Scientist: The target is a glutaredoxin domain-containing protein from Sar, possibly just one domain of it, and the binder is an 89-residue minibinder.

Target: MQKEIDANDVVVFANDWCPFCKKAVEALKTAEIDFKYIEVDGGMKSELLAKTGKTSVPQVFVKGQFVGGCNDGGMGGTLPLLRNGKIQEMLKA

Starting binder: GPEERIEGKSVEEIVRMLREILEELERLFERVKGLPDERVEDIKDFIRFMRKAIRKVKEGRKDPEEMYLFFKAQREVIKRMIEDIERNN

This is the structural model for those sequences.
Amino acid sequence: MQKEIDANDVVVFANDWCPFCKKAVEALKTAEIDFKYIEVDGGMKSELLAKTGKTSVPQVFVKGQFVGGCNDGGMGGTLPLLRNGKIQEMLKA
Amino acid sequence: GPEERIEGKSVEEIVRMLREILEELERLFERVKGLPDERVEDIKDFIRFMRKAIRKVKEGRKDPEEMYLFFKAQREVIKRMIEDIERNN
């Protein structure tokens, strides 16, 4: 898990059938941002819990930093951070 | 009726547990469904997905325990979204 987060500018831990995951992935594609997609299984849930305190999907990492899920509230998550340009700023650093 | 059991729980028992989570979220969603927040439609779509997921578990097309753990985790996300919508409106 950490190797993928370190090796890729954007990593999305998700499940194909989850509507929030689909929405986050669609938003990244519309913003023309390349990302590594990792399908979450039961074995990964404990690692995600240890890293972020959550087992929910999606979980998105940008330049090694957890930015949230889809639209988590409190301006956290992929959608609000794409809309305000924060993810794009992180990728330029 | 007879059911296939997993880990000490029948599929029927797990389906009942999934329905309890769905019904809780439906009740909470009533608080916000008329509000002008983009997340209202996202939550509505997710609830529709949950109904379909329960049917798939009953039909043997989705793993019951995996889906239960997923519902539990996503319930907390949706509850926070609803609380945030309420605070902002």

Where do they meet?

Colleague: At the target's helical residues P19, F20 and K23 and its loop residues W17, C18, T55 to V57 and N71 to M75. All structures and outcomes here are computed predictions, not measurements. Changes are always in the binder, and the residues they touch are the target's.

Scientist: The first candidate is R39E/D84N. R39 rests against N71, and D84 against G73.

Colleague: It is predicted to bind more tightly and becomes the running best. E39 hydrogen-bonds to N71, which the binder's M81 now touches too, while N84 stays on G73. The carboxylate may suit N71's amide, though either change could be responsible.

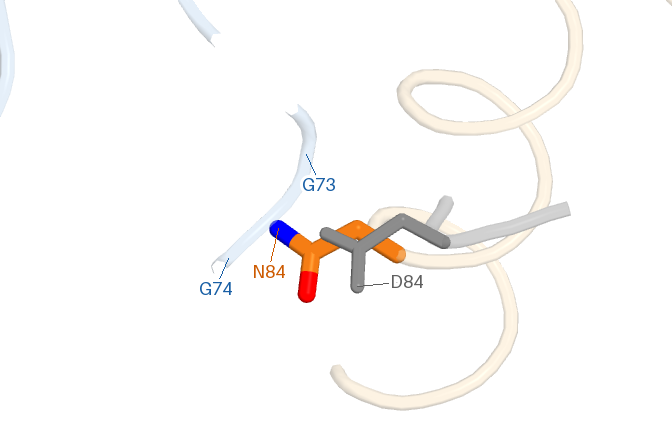
D84N beside target G73 and G74, with the old side chain gray, the new one orange and target residues blue. These views use one predicted model apiece and draw its polar contacts as dashes; a bond that most other predictions lack is treated as absent in the text.

Scientist: Building on that, what about F49T/R80N/R87T? F49 covers W17 and P19, R80 lies on D72 and G73 near the like-charged K54, and R87 hydrogen-bonds to G73's backbone.

Colleague: Predicted binding is much weaker. T49 keeps only P19, N80 grazes D72, and T87 has no stable partner. The shorter side chains probably fall short of the surface.

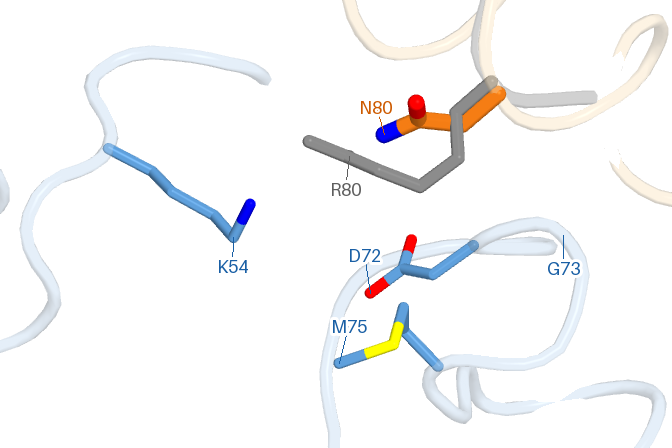
R80N with target K54, D72, G73 and M75.

Scientist: And F46Y/F49G/R87P? This alters the same F49 and R87, plus F46, which sits on P19 and F20.

Colleague: That is predicted to be very harmful, and no reliable binding mode emerges. Glycine removes an aromatic contact, and both it and proline may destabilize the helices.

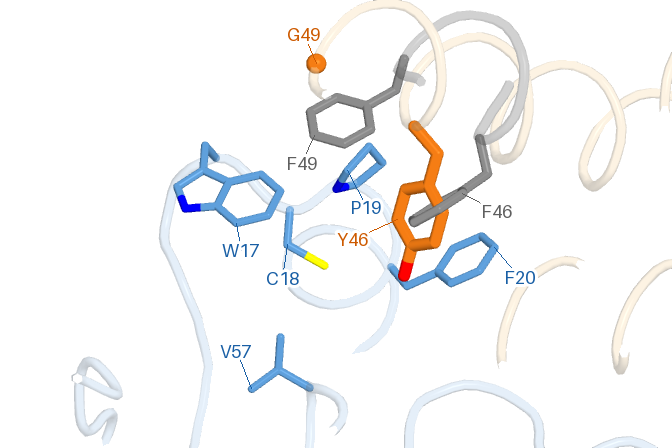
F46Y/F49G near target W17, C18, P19, F20 and V57.

Scientist: In E38H/F70Y/V77D, E38 just reaches target R83, F70 contacts W17, C18 and V57, and V77 brushes F20, S56 and N71.

Colleague: The candidate is predicted to bind more weakly. H38 hydrogen-bonds to R83, and D77 gains a salt bridge to K54 and a hydrogen bond to S56. But Y70 loses V57, and the binder's M81 leaves F20. The polar gains may not repay the lost nonpolar packing.

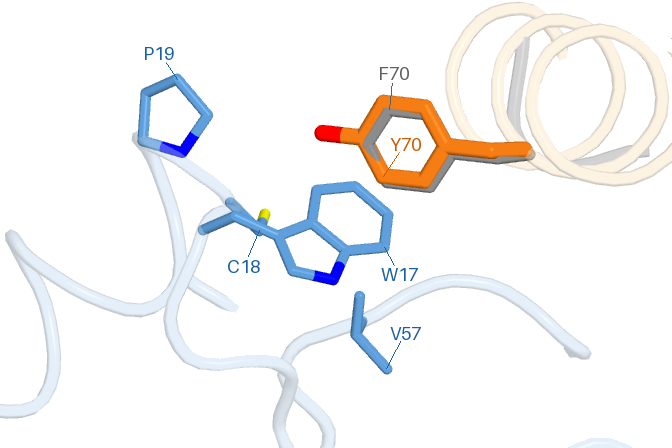
F70Y with target W17, C18, P19 and V57.

Scientist: How about E38A/E39M/M67Q? Besides E38's light touch on R83, it involves E39's bond to N71 and M67's contact with W17.

Colleague: The prediction is far weaker binding, with no dependable placement. Methionine cannot replace the carboxylate's hydrogen bond, and glutamine may suit tryptophan less well, but the causes cannot be separated.

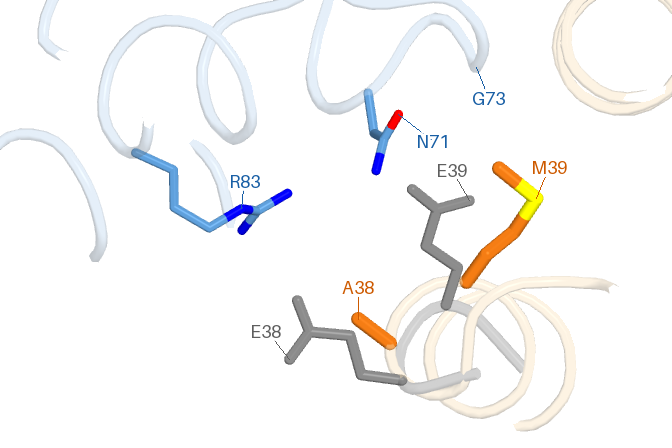
E39M/E38A near target N71, G73 and R83.

Scientist: Take F46Y/K62R. F46 lies on P19 and F20, and K62, in a loop, skims W17.

Colleague: Together they are predicted to be very harmful. Y46 keeps both partners and adds C18, while R62 settles against W17. These contacts alone don't explain the loss.

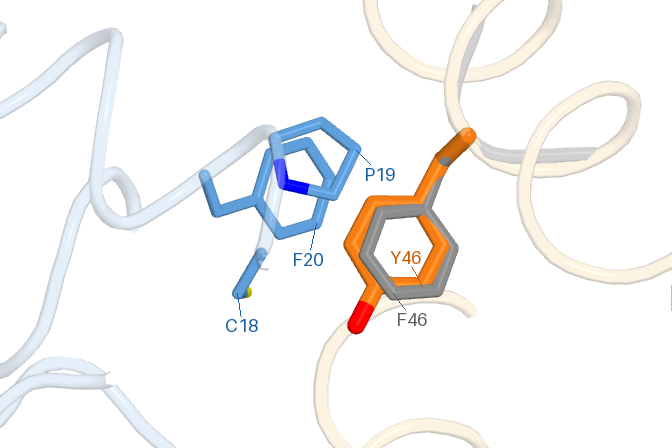
F46Y with target C18, P19 and F20.

Scientist: What of F70V/Q74M/N84Q? F70 meets W17, C18 and V57, Q74 touches S56 and hydrogen-bonds to V57's backbone, and N84 rests on G73.

Colleague: It is predicted to bind much more weakly, and its position is uncertain. Valine likely leaves a gap where the ring was, and methionine cannot make glutamine's hydrogen bond.

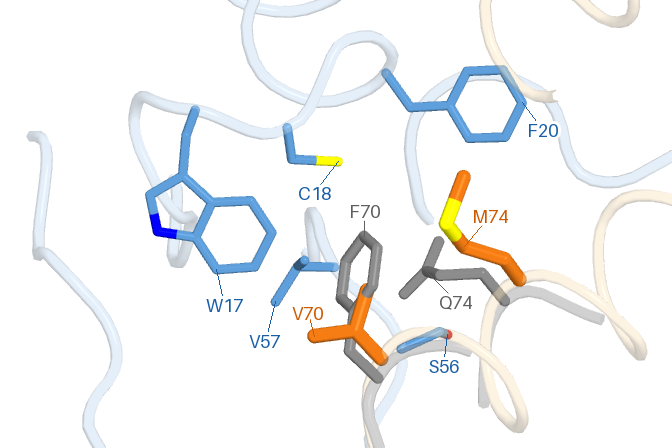
Q74M/F70V laid onto the earlier design's pose, with target W17, C18, F20, S56 and V57.

Scientist: F46E/M67P/F70M replaces residues that together cover W17 through F20, and V57.

Colleague: Severe harm is predicted, with no convincing complex. A charge facing nonpolar rings, a proline in a helix and the loss of two aromatics could all contribute.

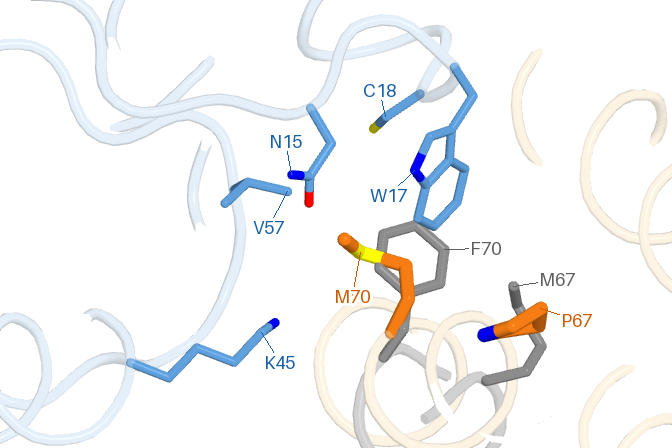
F70M/M67P near target N15, W17, C18, K45 and V57.

Scientist: And V77Y/M81N? V77 is only loosely against F20, S56 and N71, while M81 contacts F20 and N71.

Colleague: Weaker binding is predicted. Y77 packs against F20, S56 and D72, hydrogen-bonding to D72 and the backbone of target C70 and N71. N81 bonds to N71's backbone but leaves F20. Burying polar groups may cost more than these bonds return.

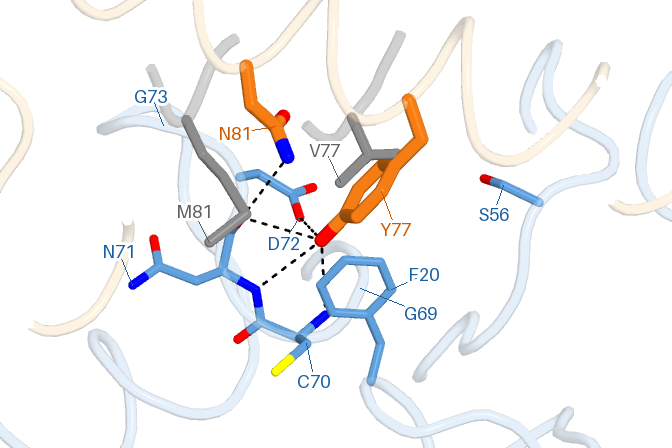
V77Y/M81N with target F20, S56 and G69 through G73.

Scientist: Next is F46N/Q74I, at the ring on P19 and F20 and the glutamine holding V57's backbone.

Colleague: It is predicted to bind far more weakly, without a trustworthy arrangement. Both may be mismatches: a small polar group faces rings, and a hydrocarbon faces a backbone hydrogen-bonding site.

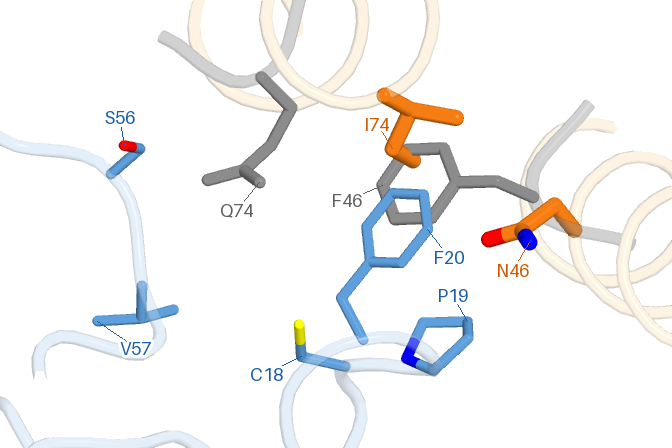
F46N/Q74I near target C18, P19, F20, S56 and V57.

Scientist: What does E39Q/I78M/R87T do? E39 bonds to N71, I78 leans on F20, and R87 bonds to G73's backbone.

Colleague: It is predicted to be very harmful. M78 still meets F20, but Q39 hardly reaches N71 and T87 loses G73. Losing those hydrogen bonds is a plausible cause.

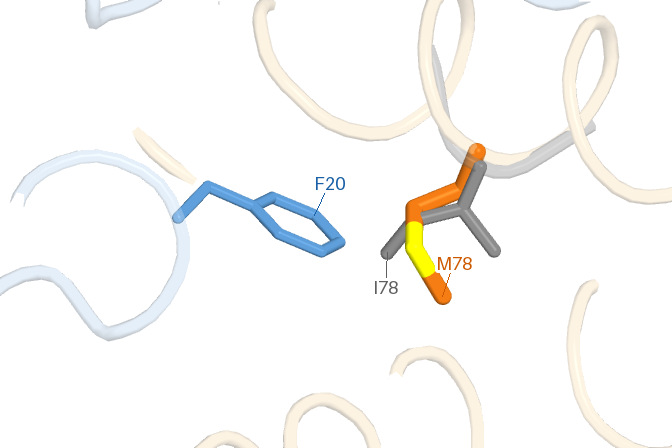
I78M beside target F20.

Scientist: Consider D45V/K62R/M81L. D45 has no lasting contact, K62 skims W17, and M81 touches F20 and N71.

Colleague: This is predicted to bind more tightly, making it the running best. V45 reaches P19, R62 lies against W17, and L81 keeps both partners. Extra packing on the rings may help, though no change is isolated. K62R's presence here shifts suspicion for the earlier F46Y/K62R result toward the tyrosine.

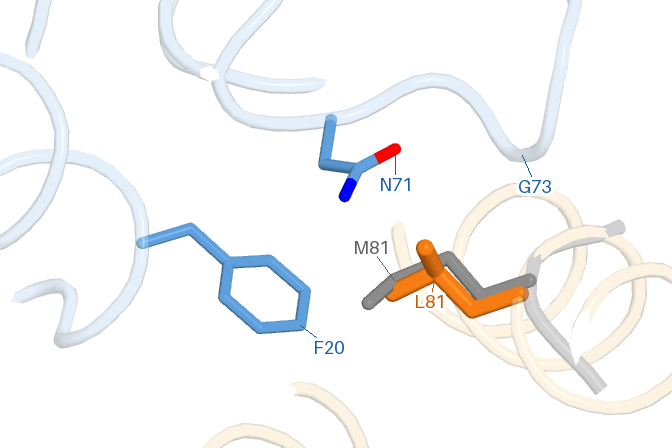
M81L with target F20, N71 and G73.

Scientist: From that new base, what about F46Y/K52R? F46 still covers P19 and F20, and K52 has no steady partner.

Colleague: Predicted binding is far weaker. R52 makes no stable contact, and Y46 again adds C18. Its hydroxyl may fit poorly in these surroundings.

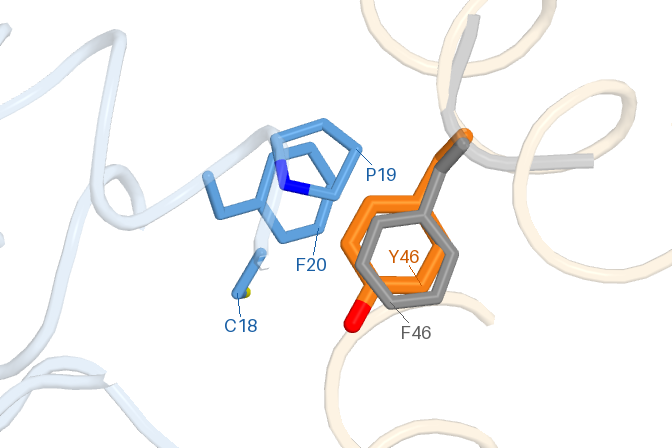
F46Y against target C18, P19 and F20.

Scientist: And F46Y/K52R/E86L? The additional position, E86, also lacks a steady contact.

Colleague: Against the running best, it too is predicted to be very harmful. Y46 touches C18 as before, and L86 finds no partner. The binder's E38 gains a salt bridge to R83, but its R87 loses G73, so there may be little net compensation.

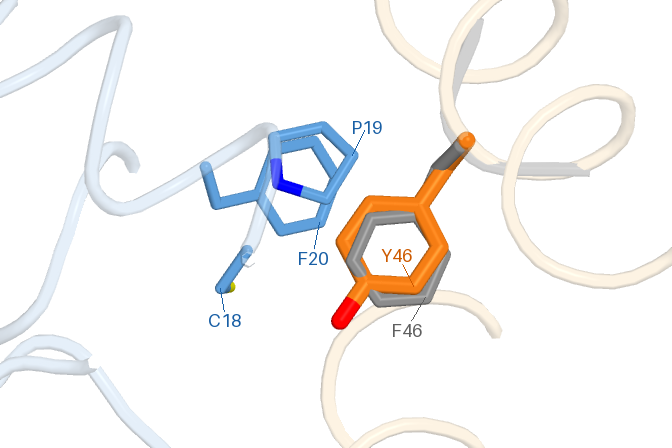
F46Y alongside target C18, P19 and F20.

Scientist: In F49Y/R62L/N84H, F49 lies on W17 and P19, R62 on W17, and N84 on G73.

Colleague: The candidate is predicted to bind much more weakly. Y49 keeps its partners and H84 hydrogen-bonds to G73's backbone, but L62 loses W17. The binder's R80 also loses D72, and its R87 loses G73, perhaps because histidine crowds that loop.

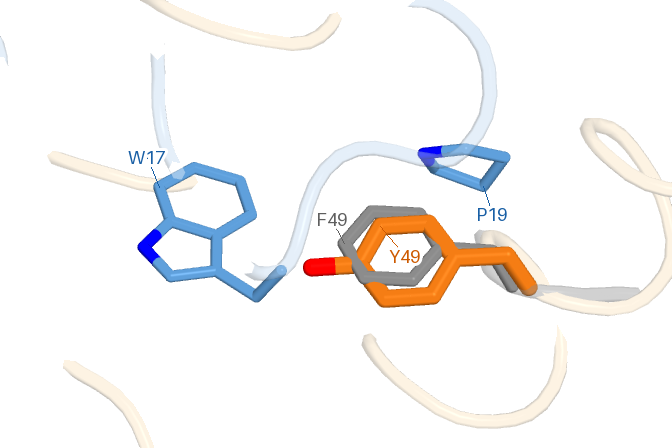
F49Y with target W17 and P19.

Scientist: What about E12D/F46Y? E12, in the first helix, has no stable contact, whereas F46 has P19 and F20.

Colleague: Much weaker binding is predicted. D12 stays out of contact and Y46 adds C18. With so mild a companion change, tyrosine is the likely cause here.

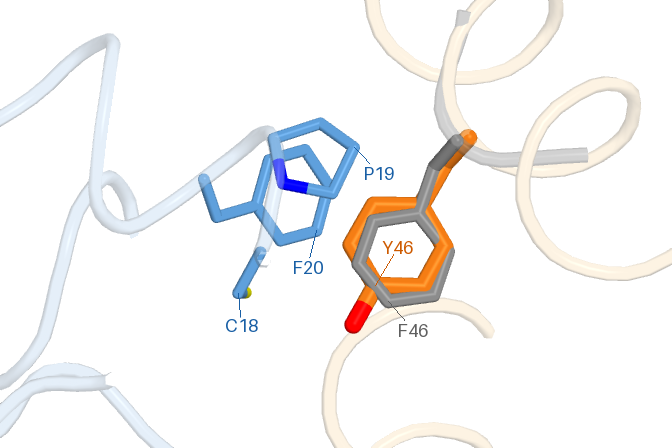
F46Y near target C18, P19 and F20.

Scientist: And F46Y/D63S/F70H? Alongside F46, it changes D63, a loop residue without steady contacts, and F70, on W17, C18 and V57.

Colleague: This combination is predicted to be harmless, binding about as tightly as the running best, which stays. S63 has no partner, H70 keeps W17 and C18 but loses V57, and Y46 touches only P19 and F20. Perhaps the smaller ring at 70 lets tyrosine settle away from C18, though serine's part is unknown.

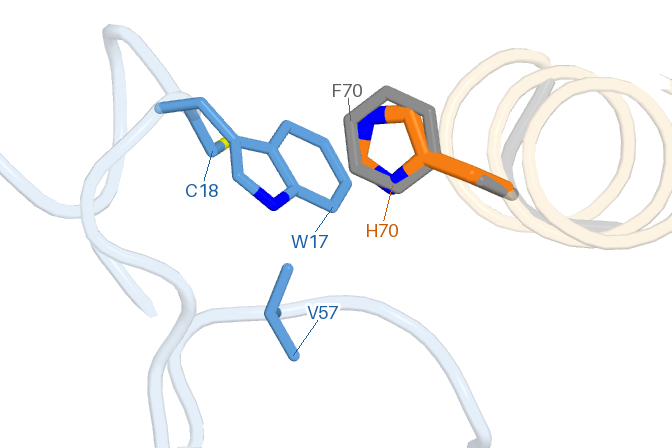
F70H with target W17, C18 and V57.

Scientist: Which design is best overall?

Colleague: The one carrying R39E/D45V/K62R/M81L/D84N. It is predicted to bind much more tightly than the start, with a confidently modelled interface.

Final binder: GPEERIEGKSVEEIVRMLREILEELERLFERVKGLPDEEVEDIKVFIRFMRKAIRKVKEGRRDPEEMYLFFKAQREVIKRLIENIERNN

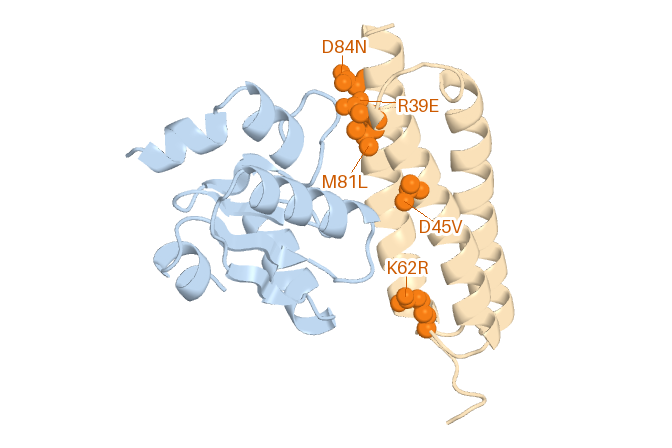
The final complex, with the target pale blue, the binder pale orange and side chains differing from the start as orange spheres.

Scientist: So what does this target want?

Colleague: The predictions favor nonpolar cover for its W17, P19 and F20. In the binder, that means phenylalanines at 46, 49 and 70, supported by V45, M67, I78 and L81, with R62 lying against W17. Around this core they favor polar side chains with enough reach: E39 to N71, Q74 to V57's backbone, and R80, N84 and R87 along the loop around G73. The binder's D42 pairs with K23 throughout the start and final designs, though it is never varied.

They disfavor shrinking the aromatics to non-ring residues, putting proline in helices, and trading F20 packing for polar bonds. Tyrosine at 46 is tolerated only alongside D63S/F70H. Since every candidate combines changes, these preferences are inferences from the overall pattern.